Interviewer: What is the starting design, and how does it sit?

Designer: It is a nanobody against a BolA family transcriptional regulator from Roseibium hamelinense. All structures and outcomes here are computed, with no experimental check.

Interviewer: The target sequence is: MSVKKTIETKLQEQFAPVHLNVIDESENHRGHGGWREGGETHFRVQIASTAFDGMSRVNRHRAINDVLAQELQDGVHALAIEARSPDEPDTRIR

The starting nanobody is: QVQLVESGGGLVQAEGSLRLSCLVSGDDFSKYIKGWYRQAPGKQREFVARILRLGLTLYADSVRGRFTISKDNSKKTLYLQMGSLQPEDTAVYYCRLLGDRSYWGQGTQVTVSS

Designer: Numbering runs sequentially along each chain, without an antibody scheme. CDR2 supplies much of the interface, touching target Gln14 to Ala16, Ala51, Met55, Ala63, Asp66 and Val67. CDR3 reaches target Thr50 and Asp53, with CDR1 and the framework adding contacts. Each mutant is compared with the parent, the best design so far.

Interviewer: What does L56Q do? Binder Leu56 rests against target Asp66 and Val67.

Designer: It is predicted to weaken binding. No reliable pose emerges, perhaps because a polar amide covers the valine less well.

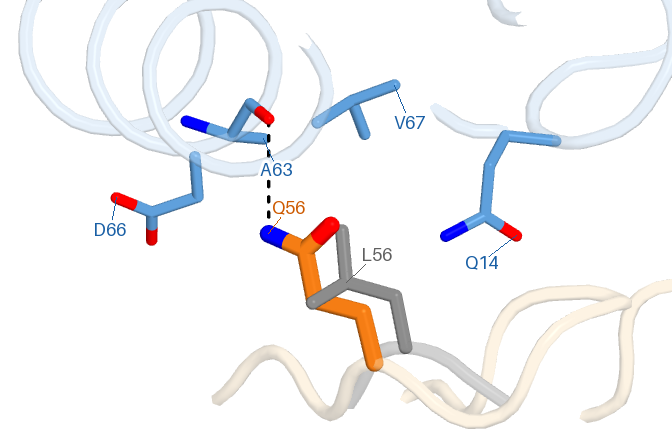
L56Q near target Asp66 and Val67, with the old side chain gray, the new one orange and target residues blue. The close-ups each come from a single predicted structure, whose polar contacts are dashed; some don't hold up in repeat predictions, and the text doesn't count them.

Interviewer: And R96Q? Arg96 in the binder's CDR3 forms a salt bridge with target Asp53.

Designer: Predicted binding is improved, and this becomes the parent. Gln96 makes no lasting target contact, so the bridge seems dispensable, though the contacts don't explain the gain.

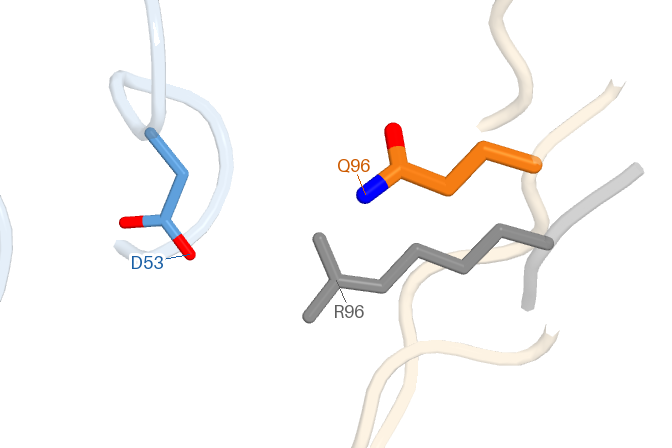
R96Q beside target Asp53.

Interviewer: R50N changes binder Arg50, which lies against target Ala51 and hydrogen-bonds to its backbone.

Designer: That is expected to hurt, and the pose becomes uncertain. Asparagine is probably too short to reach that backbone.

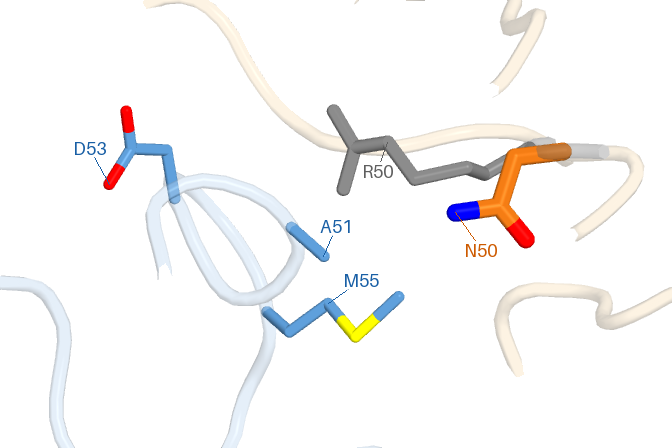
R50N with target Ala51, Asp53 and Met55.

Interviewer: What about R50N/L56Q/G99L? Binder Arg50 holds target Ala51, Leu56 touches target Asp66, and Gly99 has no steady partner.

Designer: The predicted effect is negative, with no dependable pose. Two of these mutations were unfavorable alone, so this says little about G99L.

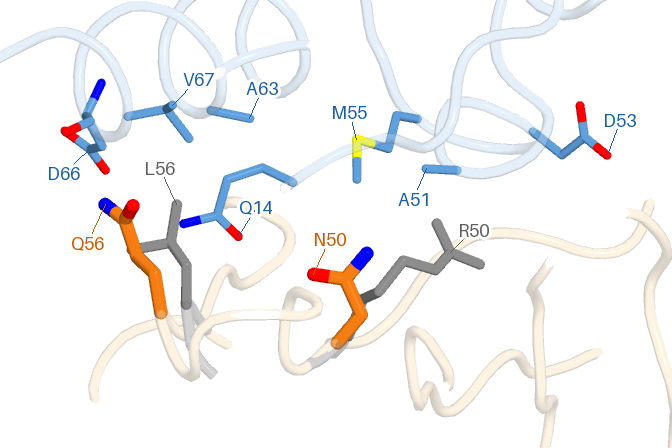
R50N and L56Q with target residues including Ala51, Asp66 and Val67.

Interviewer: And L54Q/L56Q/L98G? Binder Leu54 contacts target Glu13 and Gln14, Leu56 meets target Asp66, and Leu98 sits on target Thr50.

Designer: Together they are predicted to strengthen binding, and all three carry forward. Gln54 keeps a backbone hydrogen bond to target Gln14, Gln56 lies against target Asp66 and Val67, and Gly98 only grazes target Thr50. New hydrogen bonds join binder Arg53 to target Glu13's backbone, binder Gly99 to target Thr50, and binder Ser102 to target Asp53. The loops may settle better, but no single mutation can take the credit. L56Q was unfavorable alone in the starting design, so context seems to matter.

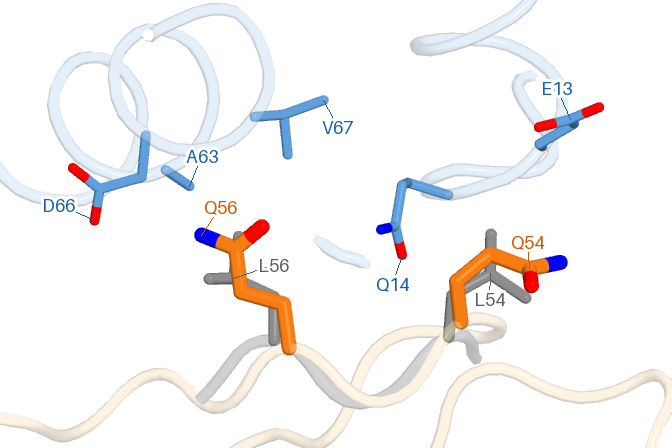
L54Q and L56Q with target Glu13, Gln14, Asp66 and Val67.

Interviewer: D100N removes a charge from binder Asp100, which brushes target Val18 and Thr50.

Designer: Predicted binding is essentially unchanged, so the parent stays. Asn100 is just as peripheral, suggesting this charge matters little.

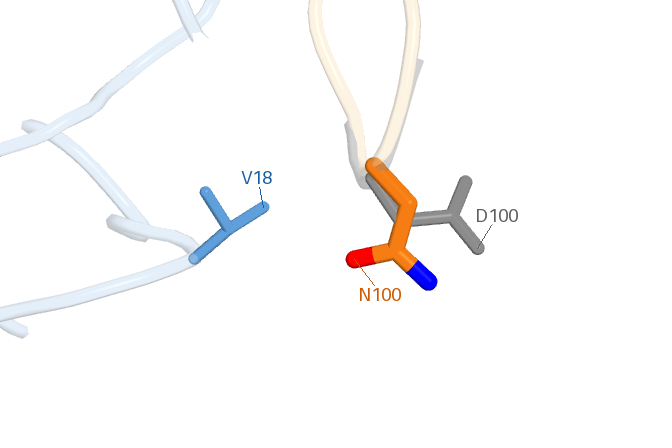
D100N near target Val18.

Interviewer: What about G99L alone? Binder Gly99 hydrogen-bonds through its backbone to target Thr50.

Designer: It is expected to help and joins the parent. Leu99 keeps that bond, while binder Arg53 gains packing and a backbone-to-backbone hydrogen bond with target Gln14. Leucine is less flexible than glycine and may steady CDR3.

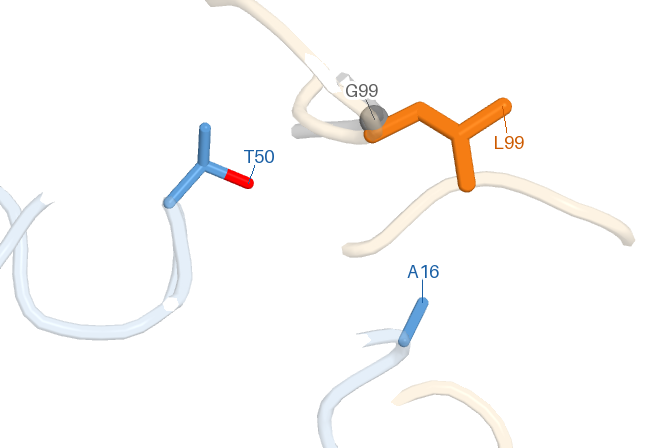
G99L with target Ala16 and Thr50.

Interviewer: How does R53H fare? Binder Arg53 bonds to the backbones of target Glu13 and Gln14 and leans on Gln14 and Ala16.

Designer: Predicted binding is sharply reduced. His53 retains only the packing on target Gln14, and binder Gln56 loses target Asp66. A short ring probably cannot match arginine's reach.

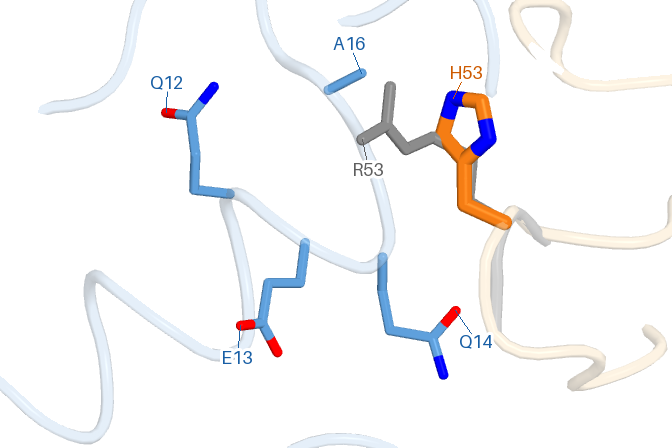
R53H with target Glu13, Gln14 and Ala16.

Interviewer: L58A trims binder Leu58, which nestles against target Met55 and Ala63.

Designer: The predicted effect is negative. Ala58 scarcely reaches target Met55, and binder Arg53 loses its bonds to target Glu13 and Gln14. Leucine likely fills a hydrophobic patch that helps seat all of CDR2.

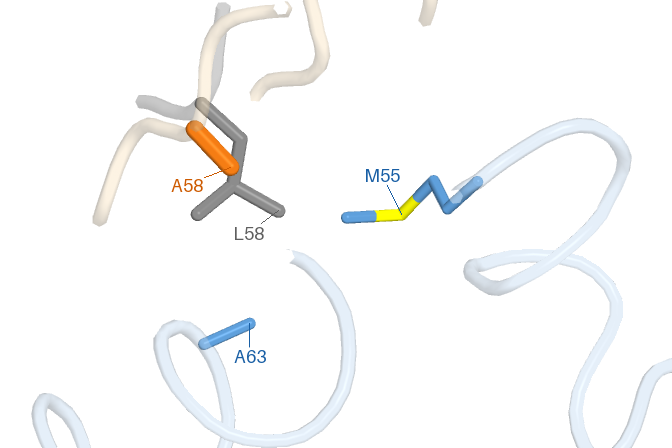
L58A with target Met55 and Ala63.

Interviewer: And Q54S? Binder Gln54 lies along target Glu13 and Gln14, its backbone bonded to Gln14.

Designer: It is predicted to weaken binding. Ser54 keeps that bond and adds another to target Gln14, but its packing disappears, and binder Leu52 and Arg53 lose contacts with that same residue. Covering this surface may matter more than an extra hydrogen bond.

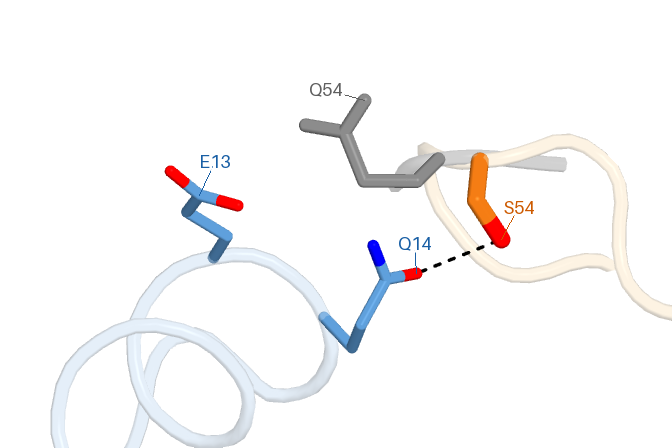
Q54S with target Glu13 and Gln14.

Interviewer: R53K keeps the charge where binder Arg53 meets target Glu13, Gln14 and Ala16.

Designer: Predicted binding is reduced. Lys53 preserves the contacts with target Gln14 but loses Ala16 and the bond to Glu13's backbone. Charge alone seems insufficient without arginine's broad, hydrogen-bonding guanidinium group.

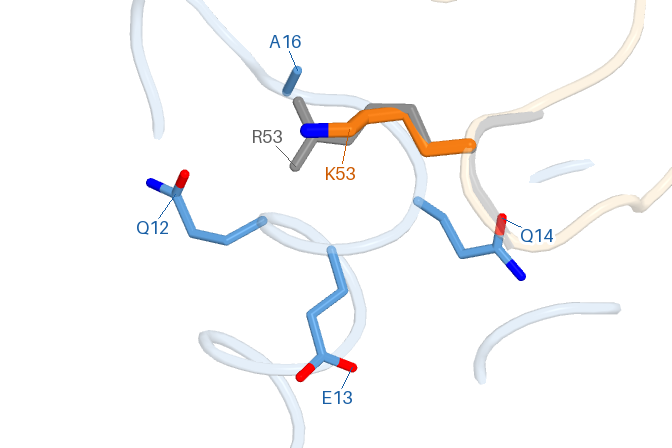
R53K with target Glu13, Gln14 and Ala16.

Interviewer: What of Q54I/L58I/L99D? Binder Gln54 contacts target Glu13 and Gln14, Leu58 covers target Met55 and Ala63, and Leu99 bonds to target Thr50.

Designer: The combination is expected to hurt. Both isoleucines keep the packing and Asp99 keeps the backbone bond, but Ile54 loses its hydrogen bond to target Gln14, and binder Arg53 also lets go of that residue. A looser hold there may be the cause, though no one mutation can be blamed.

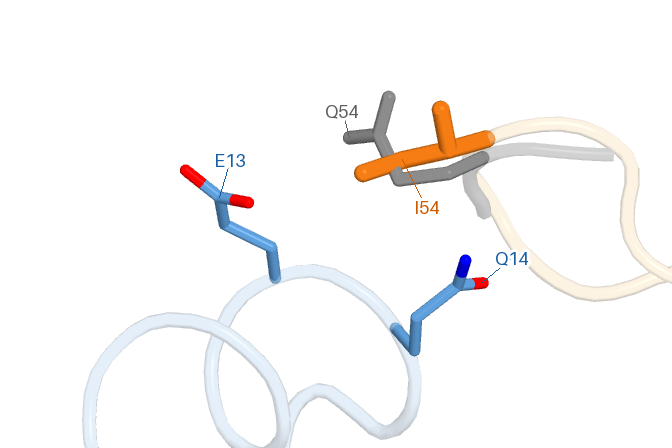
Q54I with target Glu13 and Gln14.

Interviewer: Q56F puts a ring where binder Gln56 touches target Asp66.

Designer: The predicted effect is about neutral, and glutamine stays. Phe56 reaches target Gln14 and Val67 as well as Asp66, so more contact need not bring a gain.

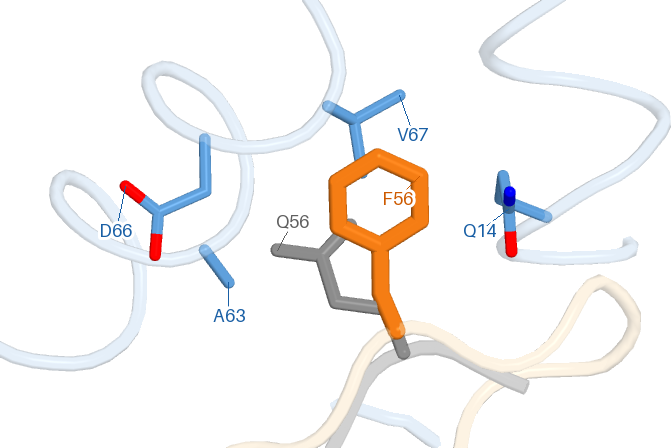
Q56F with target Gln14, Asp66 and Val67.

Interviewer: And R53Y, replacing the binder arginine that engages target Glu13, Gln14 and Ala16?

Designer: It is predicted to weaken binding greatly. Tyr53 spreads over target Glu13 through Ala16 and keeps the backbone bond with Gln14, but the bond to Glu13 goes, and binder Ile33 loses target Phe15. Histidine, lysine and tyrosine all forfeit that Glu13 bond, which suggests it matters.

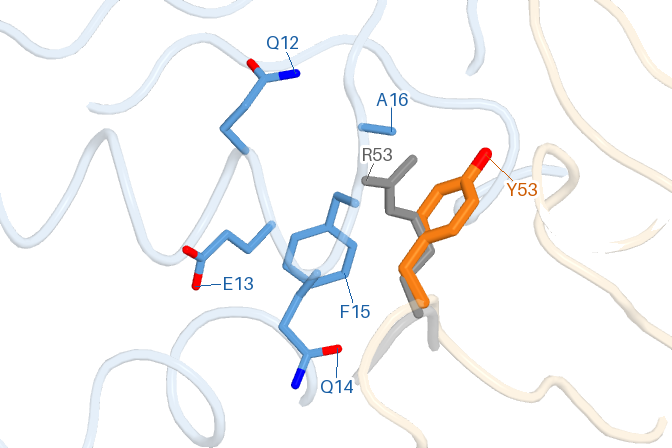
R53Y with target Glu13, Gln14, Phe15 and Ala16.

Interviewer: What about Y59D/G98R/S102N? Binder Tyr59 grazes target Asn59, Gly98 grazes target Thr50, and Ser102 hydrogen-bonds to target Asp53.

Designer: Predicted binding is much reduced, and no trustworthy pose remains. Arginine might crowd CDR3, but the three effects cannot be separated.

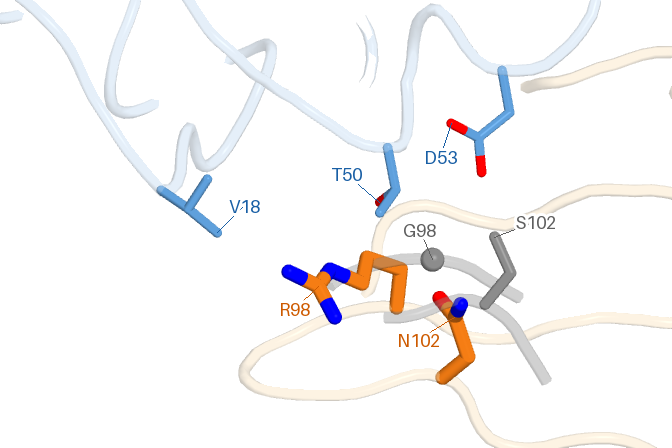
G98R and S102N with target Val18, Thr50 and Asp53.

Interviewer: S102F removes the hydroxyl of binder Ser102, which bonds to target Asp53.

Designer: The predicted effect is positive, giving a new parent. Phe102 lies across target Thr50 and Asp53, and binder Tyr37 and Arg50 gain hydrogen bonds to that aspartate. Binder Gln56 trades target Asp66 for a bond to target Gln14, while binder Asp61 loses its salt bridge to target Arg62. The ring plausibly adds coverage while its neighbors satisfy the aspartate.

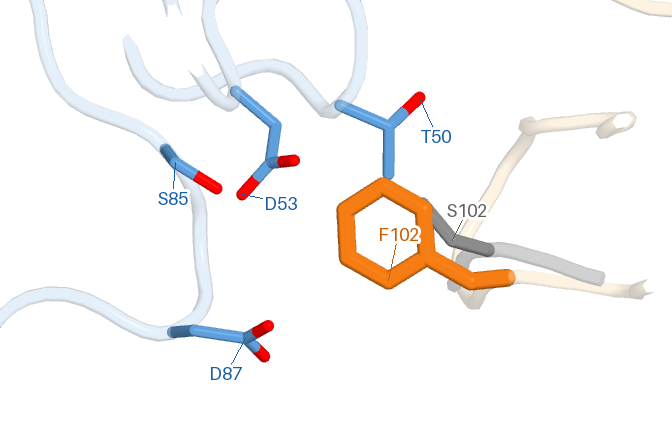
S102F with target Thr50, Asp53, Ser85 and Asp87.

Interviewer: And L52R/G55S/L58Y? Binder Leu52 rests on target Gln14 and Phe15, Gly55 skims target Gln14, and Leu58 covers target Met55 and Ala63.

Designer: This is expected to hurt badly, with no credible pose. Charge and bulk may disrupt two hydrophobic contacts, though losing the glycine could also strain the turn.

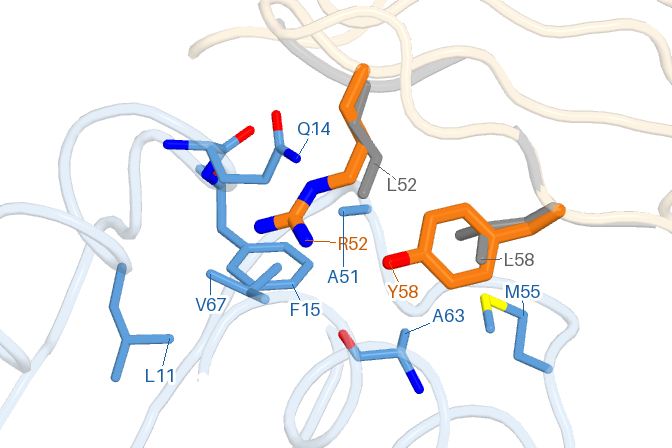
L52R and L58Y laid onto the parent's pose, with target Gln14, Phe15, Met55 and Ala63.

Interviewer: L58E changes only binder Leu58, against target Met55 and Ala63.

Designer: The predicted effect is strongly negative, and the pose is unresolved. A carboxylate would probably shed water on this nonpolar patch without finding a partner.

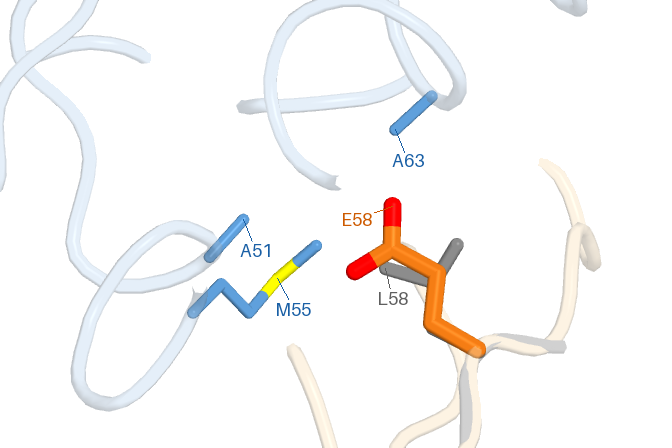
L58E laid onto the parent's pose, with target Ala51, Met55 and Ala63.

Interviewer: How about L58A in this parent, where binder Leu58 still covers target Met55 and Ala63?

Designer: Predicted binding is greatly reduced. Ala58 hardly touches target Met55, and binder Arg53 stops packing on target Gln14. Binder Tyr59 and Arg64 gain hydrogen bonds to target Asn59, but these apparently cannot replace the hydrophobic contact.

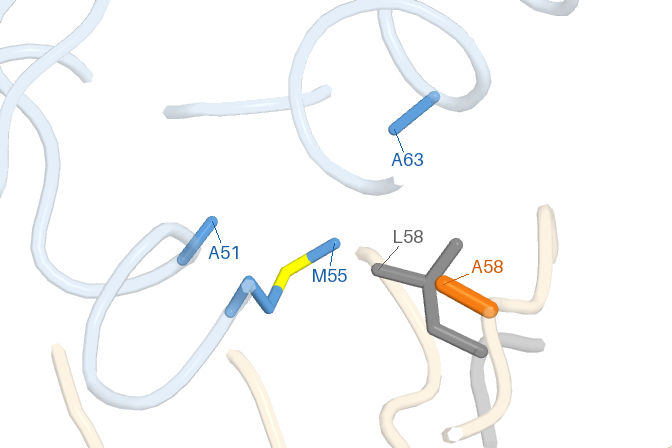
L58A with target Ala51, Met55 and Ala63.

Interviewer: Which design is best overall?

Designer: The one carrying L54Q/L56Q/R96Q/L98G/G99L/S102F. Its predicted binding is far better than the start's, and its modelled interface is confident.

Its sequence is: QVQLVESGGGLVQAEGSLRLSCLVSGDDFSKYIKGWYRQAPGKQREFVARILRQGQTLYADSVRGRFTISKDNSKKTLYLQMGSLQPEDTAVYYCQLGLDRFYWGQGTQVTVSS

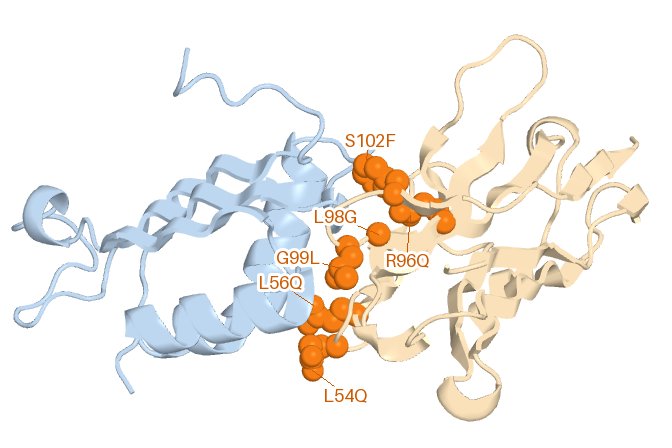
The final complex, with the target pale blue, the binder pale orange and side chains that differ from the start as orange spheres.

Interviewer: What does this target want from a binder?

Designer: The predictions favor two long arginines bonding to target backbone: binder Arg53 at Glu13, and binder Arg50 at Ala51 and Asp53. They favor hydrophobic binder Leu58 on target Met55 and Ala63, with binder Ile33 and Leu52 covering target Phe15. Binder position 54 prefers glutamine to serine along target Glu13 and Gln14, while position 56 accepts glutamine or phenylalanine. In CDR3, Leu99 and Phe102 suit the region around target Thr50 and Asp53, and glutamine is favored over a salt-bridging arginine at 96.

The predictions argue against replacing binder Arg50 or Arg53, shrinking or charging binder Leu58, and loosening the hold on target Gln14.